A nanobody against the HigA family antidote protein of Chryseobacterium

The starting design was a 122-residue nanobody, modelled against the helices and adjoining loops of a HigA family addiction module antidote protein from Chryseobacterium. All structures and effects on binding described here were computed, not measured.

Target sequence: MKPLVRAIKHNTHPGEILLNQIVKANNLTVDKAAKHLGITRPTLSNIVNGKSAITPIMAIRISKVFGGNPAFWIRLQSAFDLRKAEQEFEEEHIELNKFEYA

Starting design: QLQLVESGGGLVQAGGSLRLSCTASGFTGTMGWFRQGPGKEREFVASINRKGDSTYYADSVKGRFTISRDNAKNTLYLQMNSLKSEDTAVYYCATSLIDLEFPEEEDEYAYWGKGTRVTVSS

Folding the sequences together gives this model.
């Protein structure tokens, strides 16, 4: 049985997936995609450039406009956030001990 | 919007074989088959990564079912052999937009087909 291994070279922001697999795949500019989503261009630009998260309400907007399951975006964002936090935690060298029960 | 259309379902006797197909209208990452039997929750059956070189199977179908894909046709297949009555279900095709680490989790999949019914008589 093969072990499950996440083969992510870099921690890819969900906004990059949205840009490449939804926005560009439908021959849309960021400006036009933002209009379809009912948001401003700067708001979508921040998401697709990795400066803002895909929130649950944004996941619903994406799914209503472009189809698909909003849970996919939520899980993708959660995985990104966790991996980023793990990197930052490791770099800070914080020492923690497991709680020991009597 | 990306569409997944399953086909190949039908009625088959126990011990028989059936091949399911699923055609996608857009980019697909890891693809998978799920099924929902009468009165049961939907369950994972099998998955295959984008490249086609990594597959996973539920224990209940290992050795009997083979998943494959043809990226030139944008089509996913499920070869089902040695069918049992407990394989009776609606079979769903699903796709992610990335390659998945945990392909058995339904919420990892972005798009779903409407399903094709398989009935195994005994």
């Amino acid at each position: 049985m093969k072990p499950l291994v996440r083969a992510i070279k870099h921690n890819t922001h969900p906004g990059e997936i949205l840009l490449n697999q939804i926005v560009k795949a439908n021959n849309l500019t960021v400006d036009k995609a933002a209009k379809h989503l009912g948001i401003t261009r700067p708001t979508l630009s921040n998401i697709v450039n990795g400066k803002s998260a895909i929130t649950p309400i944004m996941a619903i907007r994406i799914s209503k406009v472009f189809g698909g399951n909003p849970a996919f975006w939520i899980r993708l964002q959660s995985a990104f956030d966790l991996r980023k936090a793990e990197q930052e935690f490791e770099e800070e060298h914080i020492e923690l001990n497991k709680f020991e029960y009597a | 919007q990306l569409q997944l259309v399953e086909s190949g379902g039908g009625l088959v006797q126990a011990g028989g074989s059936l091949r399911l197909s699923c055609t996608a209208s857009g980019f697909t990452g890891t693809m998978g088959w799920f099924r929902q039997g009468p009165g049961k929750e939907r369950e994972f059956v099998a998955s295959i990564n984008r490249k086609g070189d990594s597959t996973y199977y539920a224990d209940s179908v290992k050795g009997r079912f083979t998943i494959s894909r043809d990226n030139a046709k944008n089509t996913l297949y499920l070869q089902m052999n040695s069918l049992k009555s407990e394989d009776t279900a609606v079979y769903y095709c699903a796709t992610s937009l990335i390659d998945l680490e945990f392909p058995e989790e339904e919420d990892e999949y972005a798009y779903w087909g409407k399903g094709t019914r398989v009935t195994v008589s005994s």

Numbering is sequential along each chain, not an antibody scheme. Below, positions 1, 27 and 97 onward belong to the binder, and all others to the target.

The binder's long third loop made most of the interface. Its Leu97 sat in a largely hydrophobic patch of target Ile17, Gln21, Ile22, Phe72 and Trp73. Binder Asp107 and Glu108 met target Arg75, while Ala110 and Tyr111 lay along the target backbone from Phe66 to Asn69. Each round applied substitutions to the best design so far, called the reference.

In round 1, the Phe102Leu variant was predicted to bind about as well as the reference, which stayed unchanged. Phenylalanine had rested against target Leu4, whereas leucine found no lasting partner, suggesting that this contact contributed little.

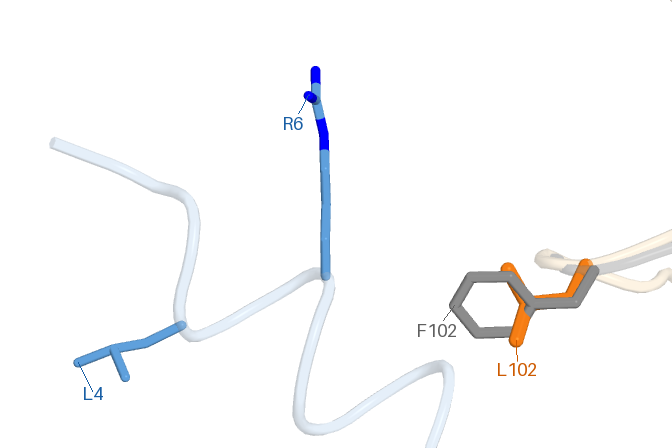
Phe102Leu is shown with the old side chain in gray, the new one in orange, and target Leu4 and Arg6 in blue. Only one of the repeated predictions is pictured each time, with dashes for its possible hydrogen bonds; the description keeps to bonds found in a majority of the models.

In round 2, the computed effect of Leu97Phe was favorable, and the variant became the reference. Phenylalanine kept the contacts with target Ile17, Gln21, Ile22 and Phe72 but not Trp73, and binder Ile98 eased away from Ile17. The broader ring may have filled the patch better, although the contacts alone did not explain the gain.

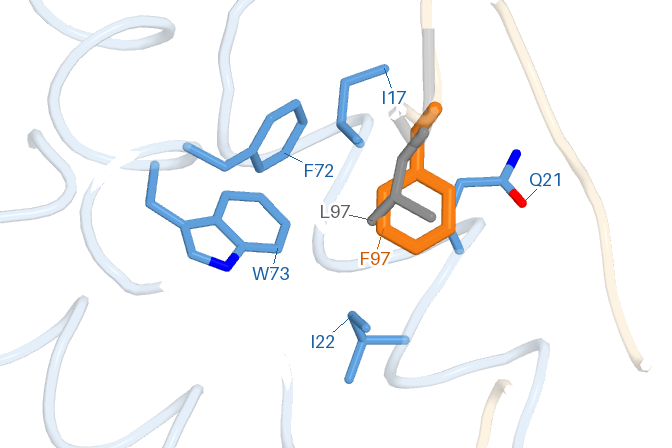
Leu97Phe is shown among target Ile17, Gln21, Ile22, Phe72 and Trp73.

In round 3, predicted binding with Phe97Ser worsened sharply, and the binder could not be placed reliably. A small, polar serine presumably could not cover target Ile17, Ile22 and Phe72 as the ring had.

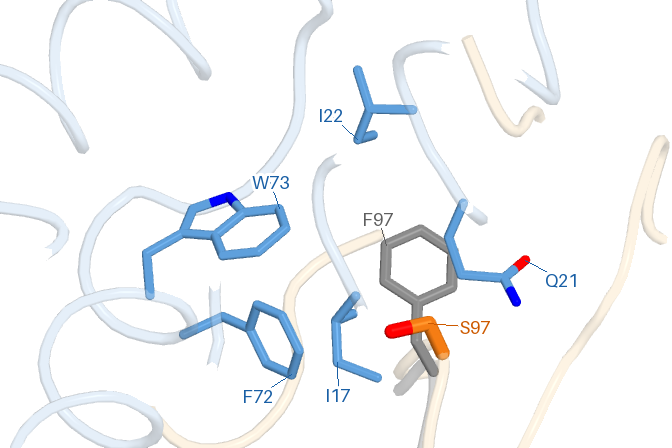
Phe97Ser is laid onto the earlier pose, near target Ile17, Ile22 and Phe72.

Round 4 modelled Phe97Thr/Asp107Gln/Ala110Thr, which appeared to impair binding severely and gave no dependable pose. It removed the ring from the hydrophobic patch, neutralized the charge beside target Arg75, and put a branched, polar side chain by target Phe72. Their separate costs were unknown.

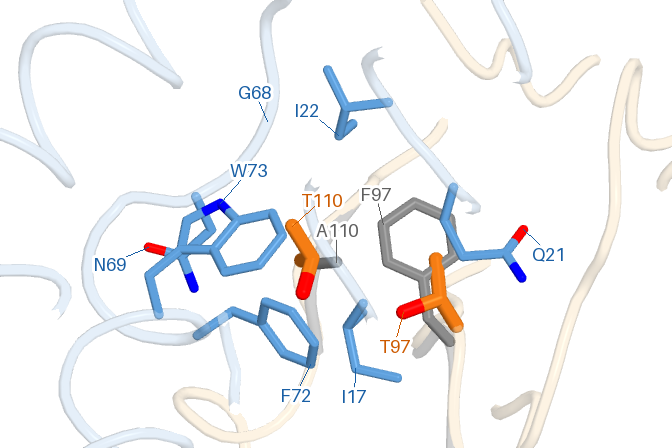
Phe97Thr and Ala110Thr are laid onto the earlier pose, near target Ile17, Asn69 and Phe72.

In round 5, the prediction for Tyr111His was strongly unfavorable, with the binder's position uncertain. Tyrosine had touched target Ile22, Gly67 and Gly68 and hydrogen-bonded to the backbone of Phe66 and Gly67. Histidine was probably too short to do the same.

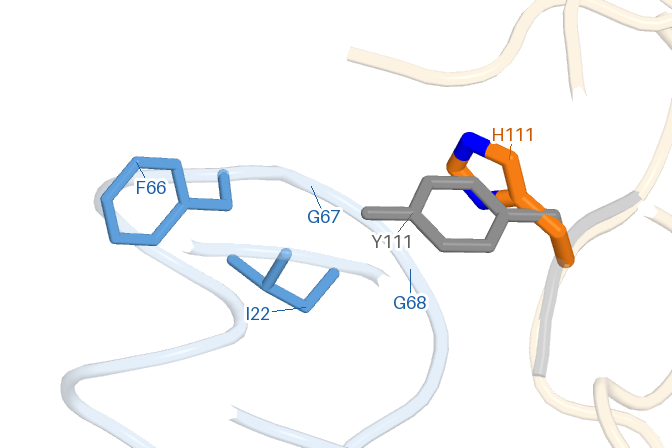
Tyr111His is laid onto the earlier pose, near target Phe66, Gly67 and Gly68.

In round 6, the Phe97Gln/Asp107Tyr/Glu108Tyr variant was predicted to be a far worse binder than the reference. No convincing complex emerged. A polar amide replaced the ring in the hydrophobic patch, and both acids beside target Arg75 disappeared, including the one forming a salt bridge. No single substitution could be blamed.

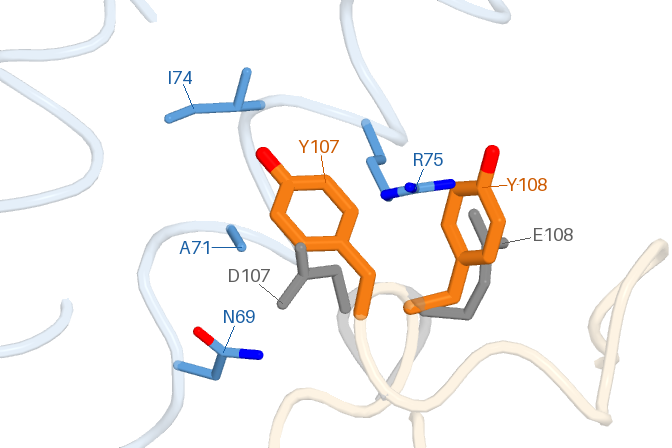
Asp107Tyr and Glu108Tyr are laid onto the earlier pose, near target Ala71 and Arg75.

In round 7, the computed effect of Phe97Leu/Asp99Glu/Leu100Thr was roughly neutral, so the reference kept Phe97. Leucine regained target Trp73, while positions 99 and 100 had no stable contact before or after. Binder Ile98 and Glu105 gained contacts with Ile17 and Arg75, respectively, and Tyr111 lost its hydrogen bond to Gly67. These changes may have balanced out.

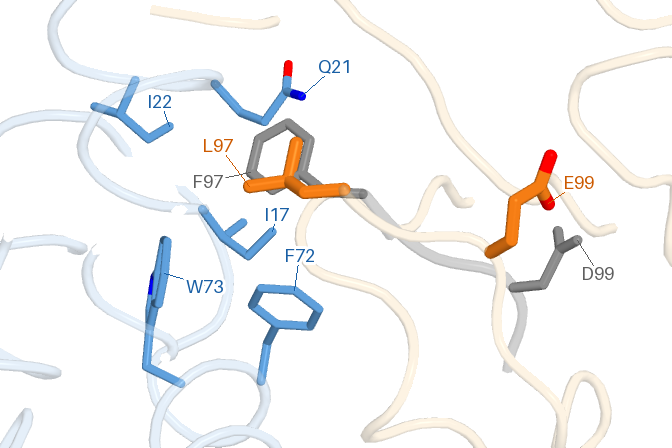
Phe97Leu and Asp99Glu are shown with target Ile17, Phe72 and Trp73.

In round 8, predicted binding with Ile98Met worsened greatly. Isoleucine had only grazed target Ile17 and Leu76, whereas methionine pressed against both and Phe72. The added contact did not explain the loss, though confining a longer, flexible side chain may have carried a cost.

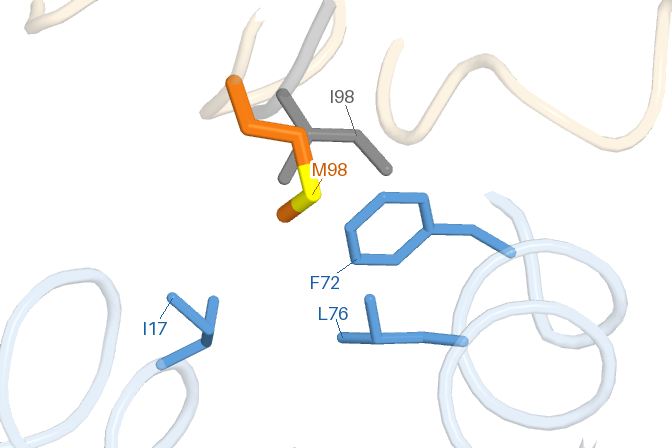
Ile98Met is shown with target Ile17, Phe72 and Leu76.

Round 9 modelled Ala110Val, which appeared to impair binding severely and left the pose unresolved. Alanine had lain against target Phe72, its backbone hydrogen-bonded to that of Asn69. Valine may have fitted this arrangement poorly in the loop as it then stood.

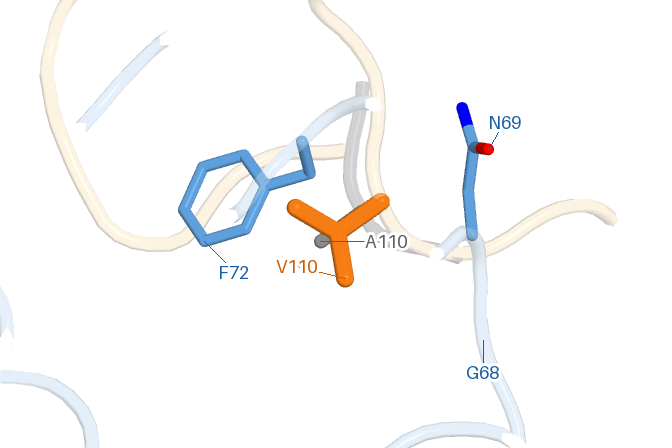
Ala110Val is laid onto the earlier pose, near target Gly68, Asn69 and Phe72.

In round 10, the prediction for Asp107Asn was strongly unfavorable. Asparagine touched target Ala71 and Arg75 just as aspartate had. Since the two are similar in shape, the likely cause was the loss of negative charge beside the arginine.

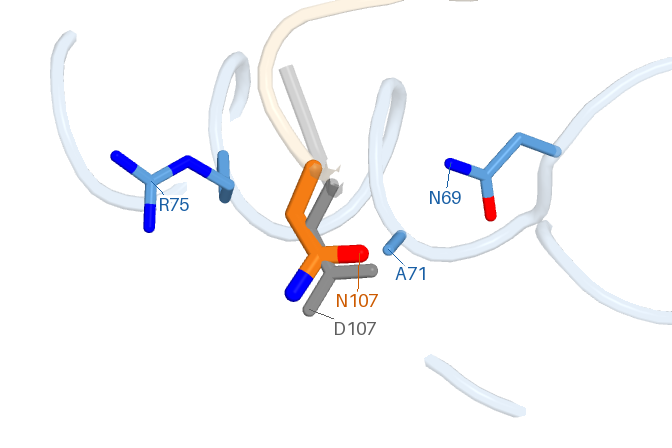
Asp107Asn is shown with target Asn69, Ala71 and Arg75.

In round 11, the Asp107Trp variant was predicted to bind far worse than the reference and had no trustworthy pose. Tryptophan removed the same charge and may also have crowded target Ala71 and Arg75.

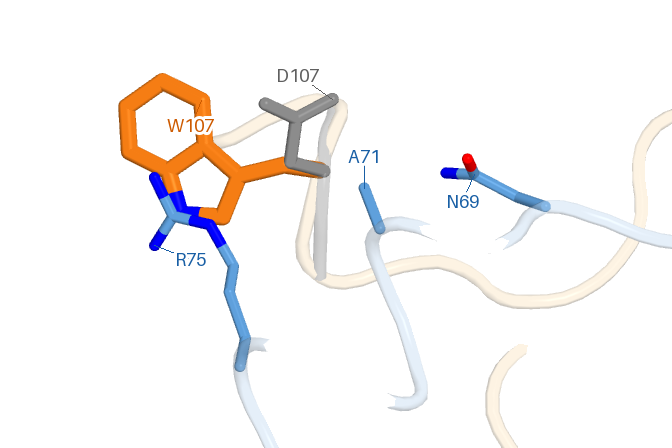
Asp107Trp is laid onto the earlier pose, near target Ala71 and Arg75.

In round 12, the computed effect of Phe97Gln alone was highly detrimental, leaving the binder without a reliable placement. Glutamine is longer than serine yet also failed, suggesting that target Ile17, Ile22 and Phe72 needed a nonpolar partner.

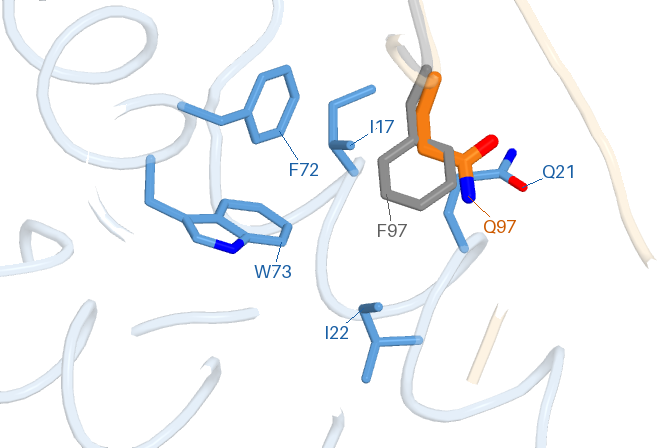
Phe97Gln is laid onto the earlier pose, near target Ile17, Ile22 and Phe72.

In round 13, predicted binding with Tyr111Ser worsened sharply, and the complex was poorly defined. Serine kept a hydroxyl, but without the ring it presumably could neither cover target Gly67 and Gly68 nor reach the backbone of Phe66.

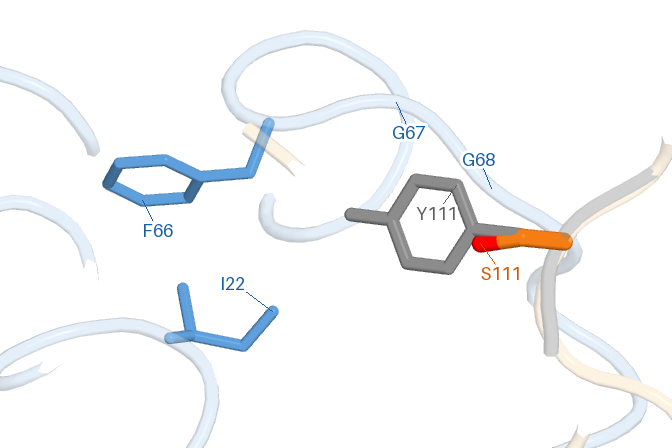
Tyr111Ser is laid onto the earlier pose, near target Phe66, Gly67 and Gly68.

Round 14 modelled Tyr109Trp, which appeared to impair binding greatly. Both residues hydrogen-bonded through their backbone to target Asn69, so the contacts offered no explanation.

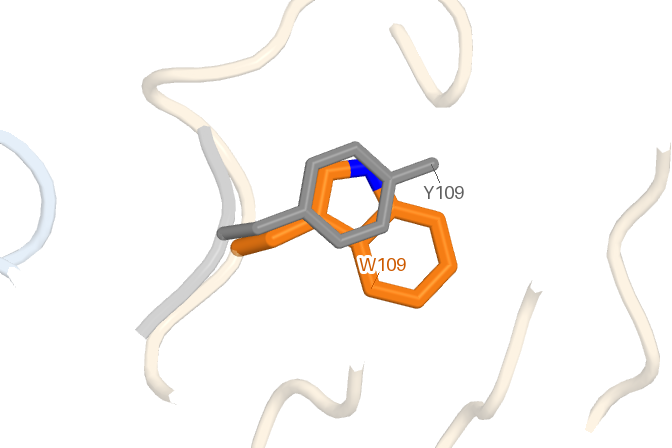
Tyr109Trp is shown with no target residue close enough to draw.

In round 15, the prediction for Glu108Trp was favorable, and it joined Phe97 in the reference. Glutamate had formed a salt bridge with target Arg75. Tryptophan still lay against that arginine and also reached Ala7, Leu76 and Ala79, while binder Asp107 gained a salt bridge to Arg75. The benefit plausibly came from covering more nonpolar surface while keeping the charge paired.

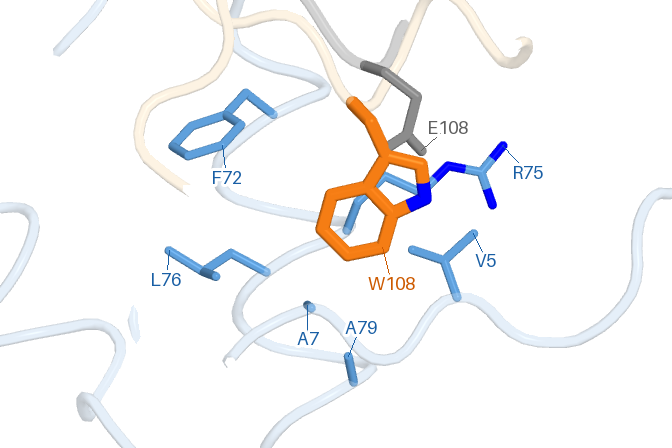
Glu108Trp is shown with target Ala7, Arg75, Leu76 and Ala79.

In round 16, the Phe27Met/Phe97Tyr/Leu100Gly variant was predicted to be a far worse binder than the reference. Methionine lost target Gln21, tyrosine exchanged Ile17 for Ile22 and Trp73, and glycine lost a faint contact with Lys9. The pose shifted, breaking the Asp107 salt bridge and the Tyr111 hydrogen bond to Gly67. New contacts, including a salt bridge from binder Glu101 to target Arg83, did not compensate. A hydroxyl in the hydrophobic patch or a looser loop might have contributed, but neither was tested alone.

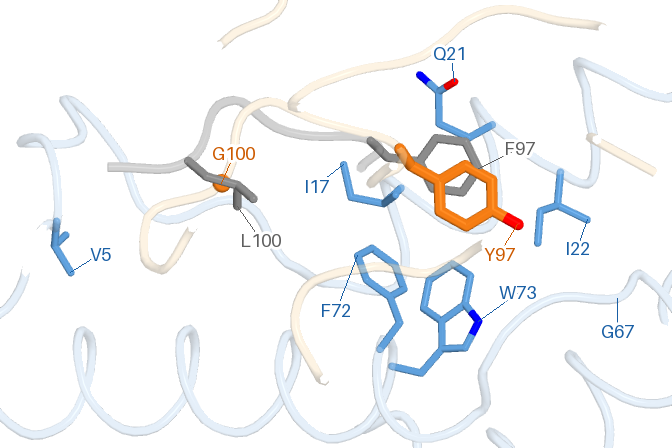
Phe97Tyr and Leu100Gly are shown with target Ile17, Gln21, Ile22, Phe72 and Trp73.

In round 17, the computed effect of Glu106Arg/Trp108Tyr/Tyr111Trp was highly detrimental. Position 106 only brushed target Asn69 either way. Tyr108 kept Ala7 and Arg75 but traded Leu76 and Ala79 for Leu4 and Ile8. Trp111 stayed against the target loop without tyrosine's hydrogen bonds, and binder Glu105 lost a salt bridge to Arg75. Any of these losses could have mattered.

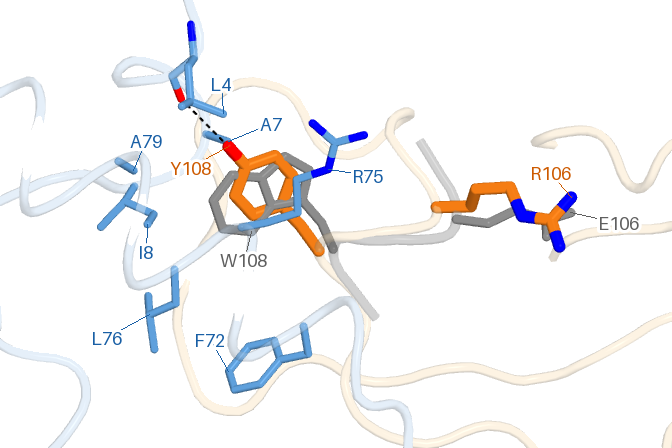
Trp108Tyr and Glu106Arg are shown with target Ala7, Arg75, Leu76 and Ala79.

In round 18, predicted binding with Phe102Gln/Glu104Tyr/Ala110Ile improved, and all three were kept. Position 102 moved from target Pro3 and Val5 to Val5, Arg6 and Ala7, while position 104 gave up a salt bridge to Lys2 and found no regular partner. Ile110 retained the backbone bond to Asn69 and the contact with Phe72, adding Gly68 and Trp73. Binder Trp108 exchanged Ala79 for Phe72, and Tyr109 and Tyr111 lost their hydrogen bonds to Asn69 and Gly67, respectively. Isoleucine's extra packing may have helped, but it was not isolated, and the contacts did not explain why the similar valine had fared so badly.

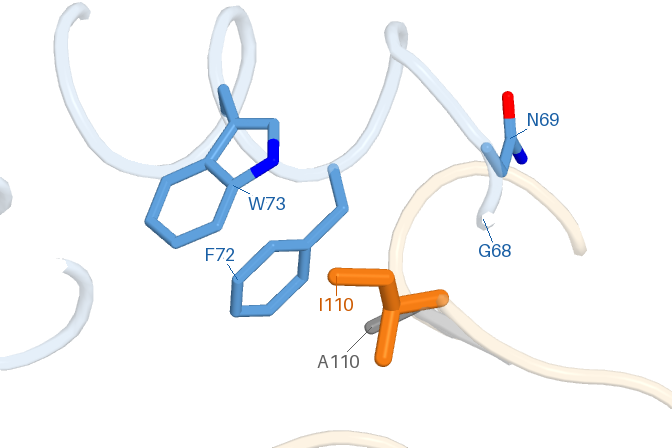
Ala110Ile is shown with target Gly68, Asn69, Phe72 and Trp73.

The best design overall carried Leu97Phe/Phe102Gln/Glu104Tyr/Glu108Trp/Ala110Ile. It was predicted to bind far better than the start, with a confidently modelled interface.

Final design: QLQLVESGGGLVQAGGSLRLSCTASGFTGTMGWFRQGPGKEREFVASINRKGDSTYYADSVKGRFTISRDNAKNTLYLQMNSLKSEDTAVYYCATSFIDLEQPYEEDWYIYWGKGTRVTVSS

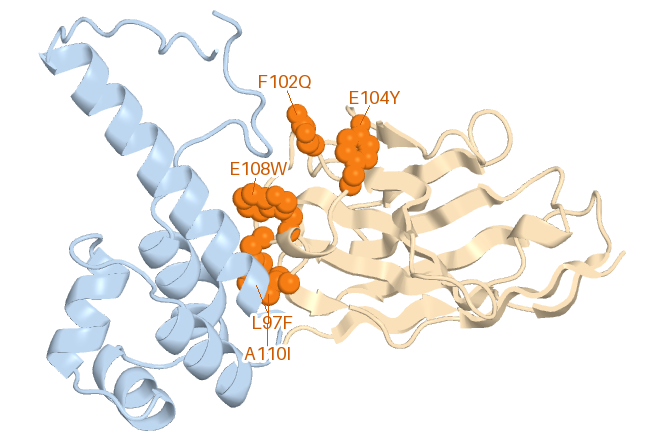
The final complex is shown with the target in pale blue, the binder in pale orange, and side chains that differ from the start as orange spheres.

Against this target, the predictions favored a nonpolar side chain at binder position 97, preferably phenylalanine, to cover target Ile17, Ile22 and Phe72. Around target Arg75 they favored a division of labor, with Asp107 supplying negative charge and Trp108 a broad ring reaching Ala7 and Leu76. At 111 they favored tyrosine, whose ring and hydroxyl suited the target backbone from Phe66 to Gly68. Position 110 paired its backbone with target Asn69, either as alanine or as isoleucine accompanied by Gln102 and Tyr104. The predictions argued against polar residues at 97, losing the charge at 107 and replacing Tyr111, and also against Ile98Met, Tyr109Trp and Ala110Val, however conservative those looked.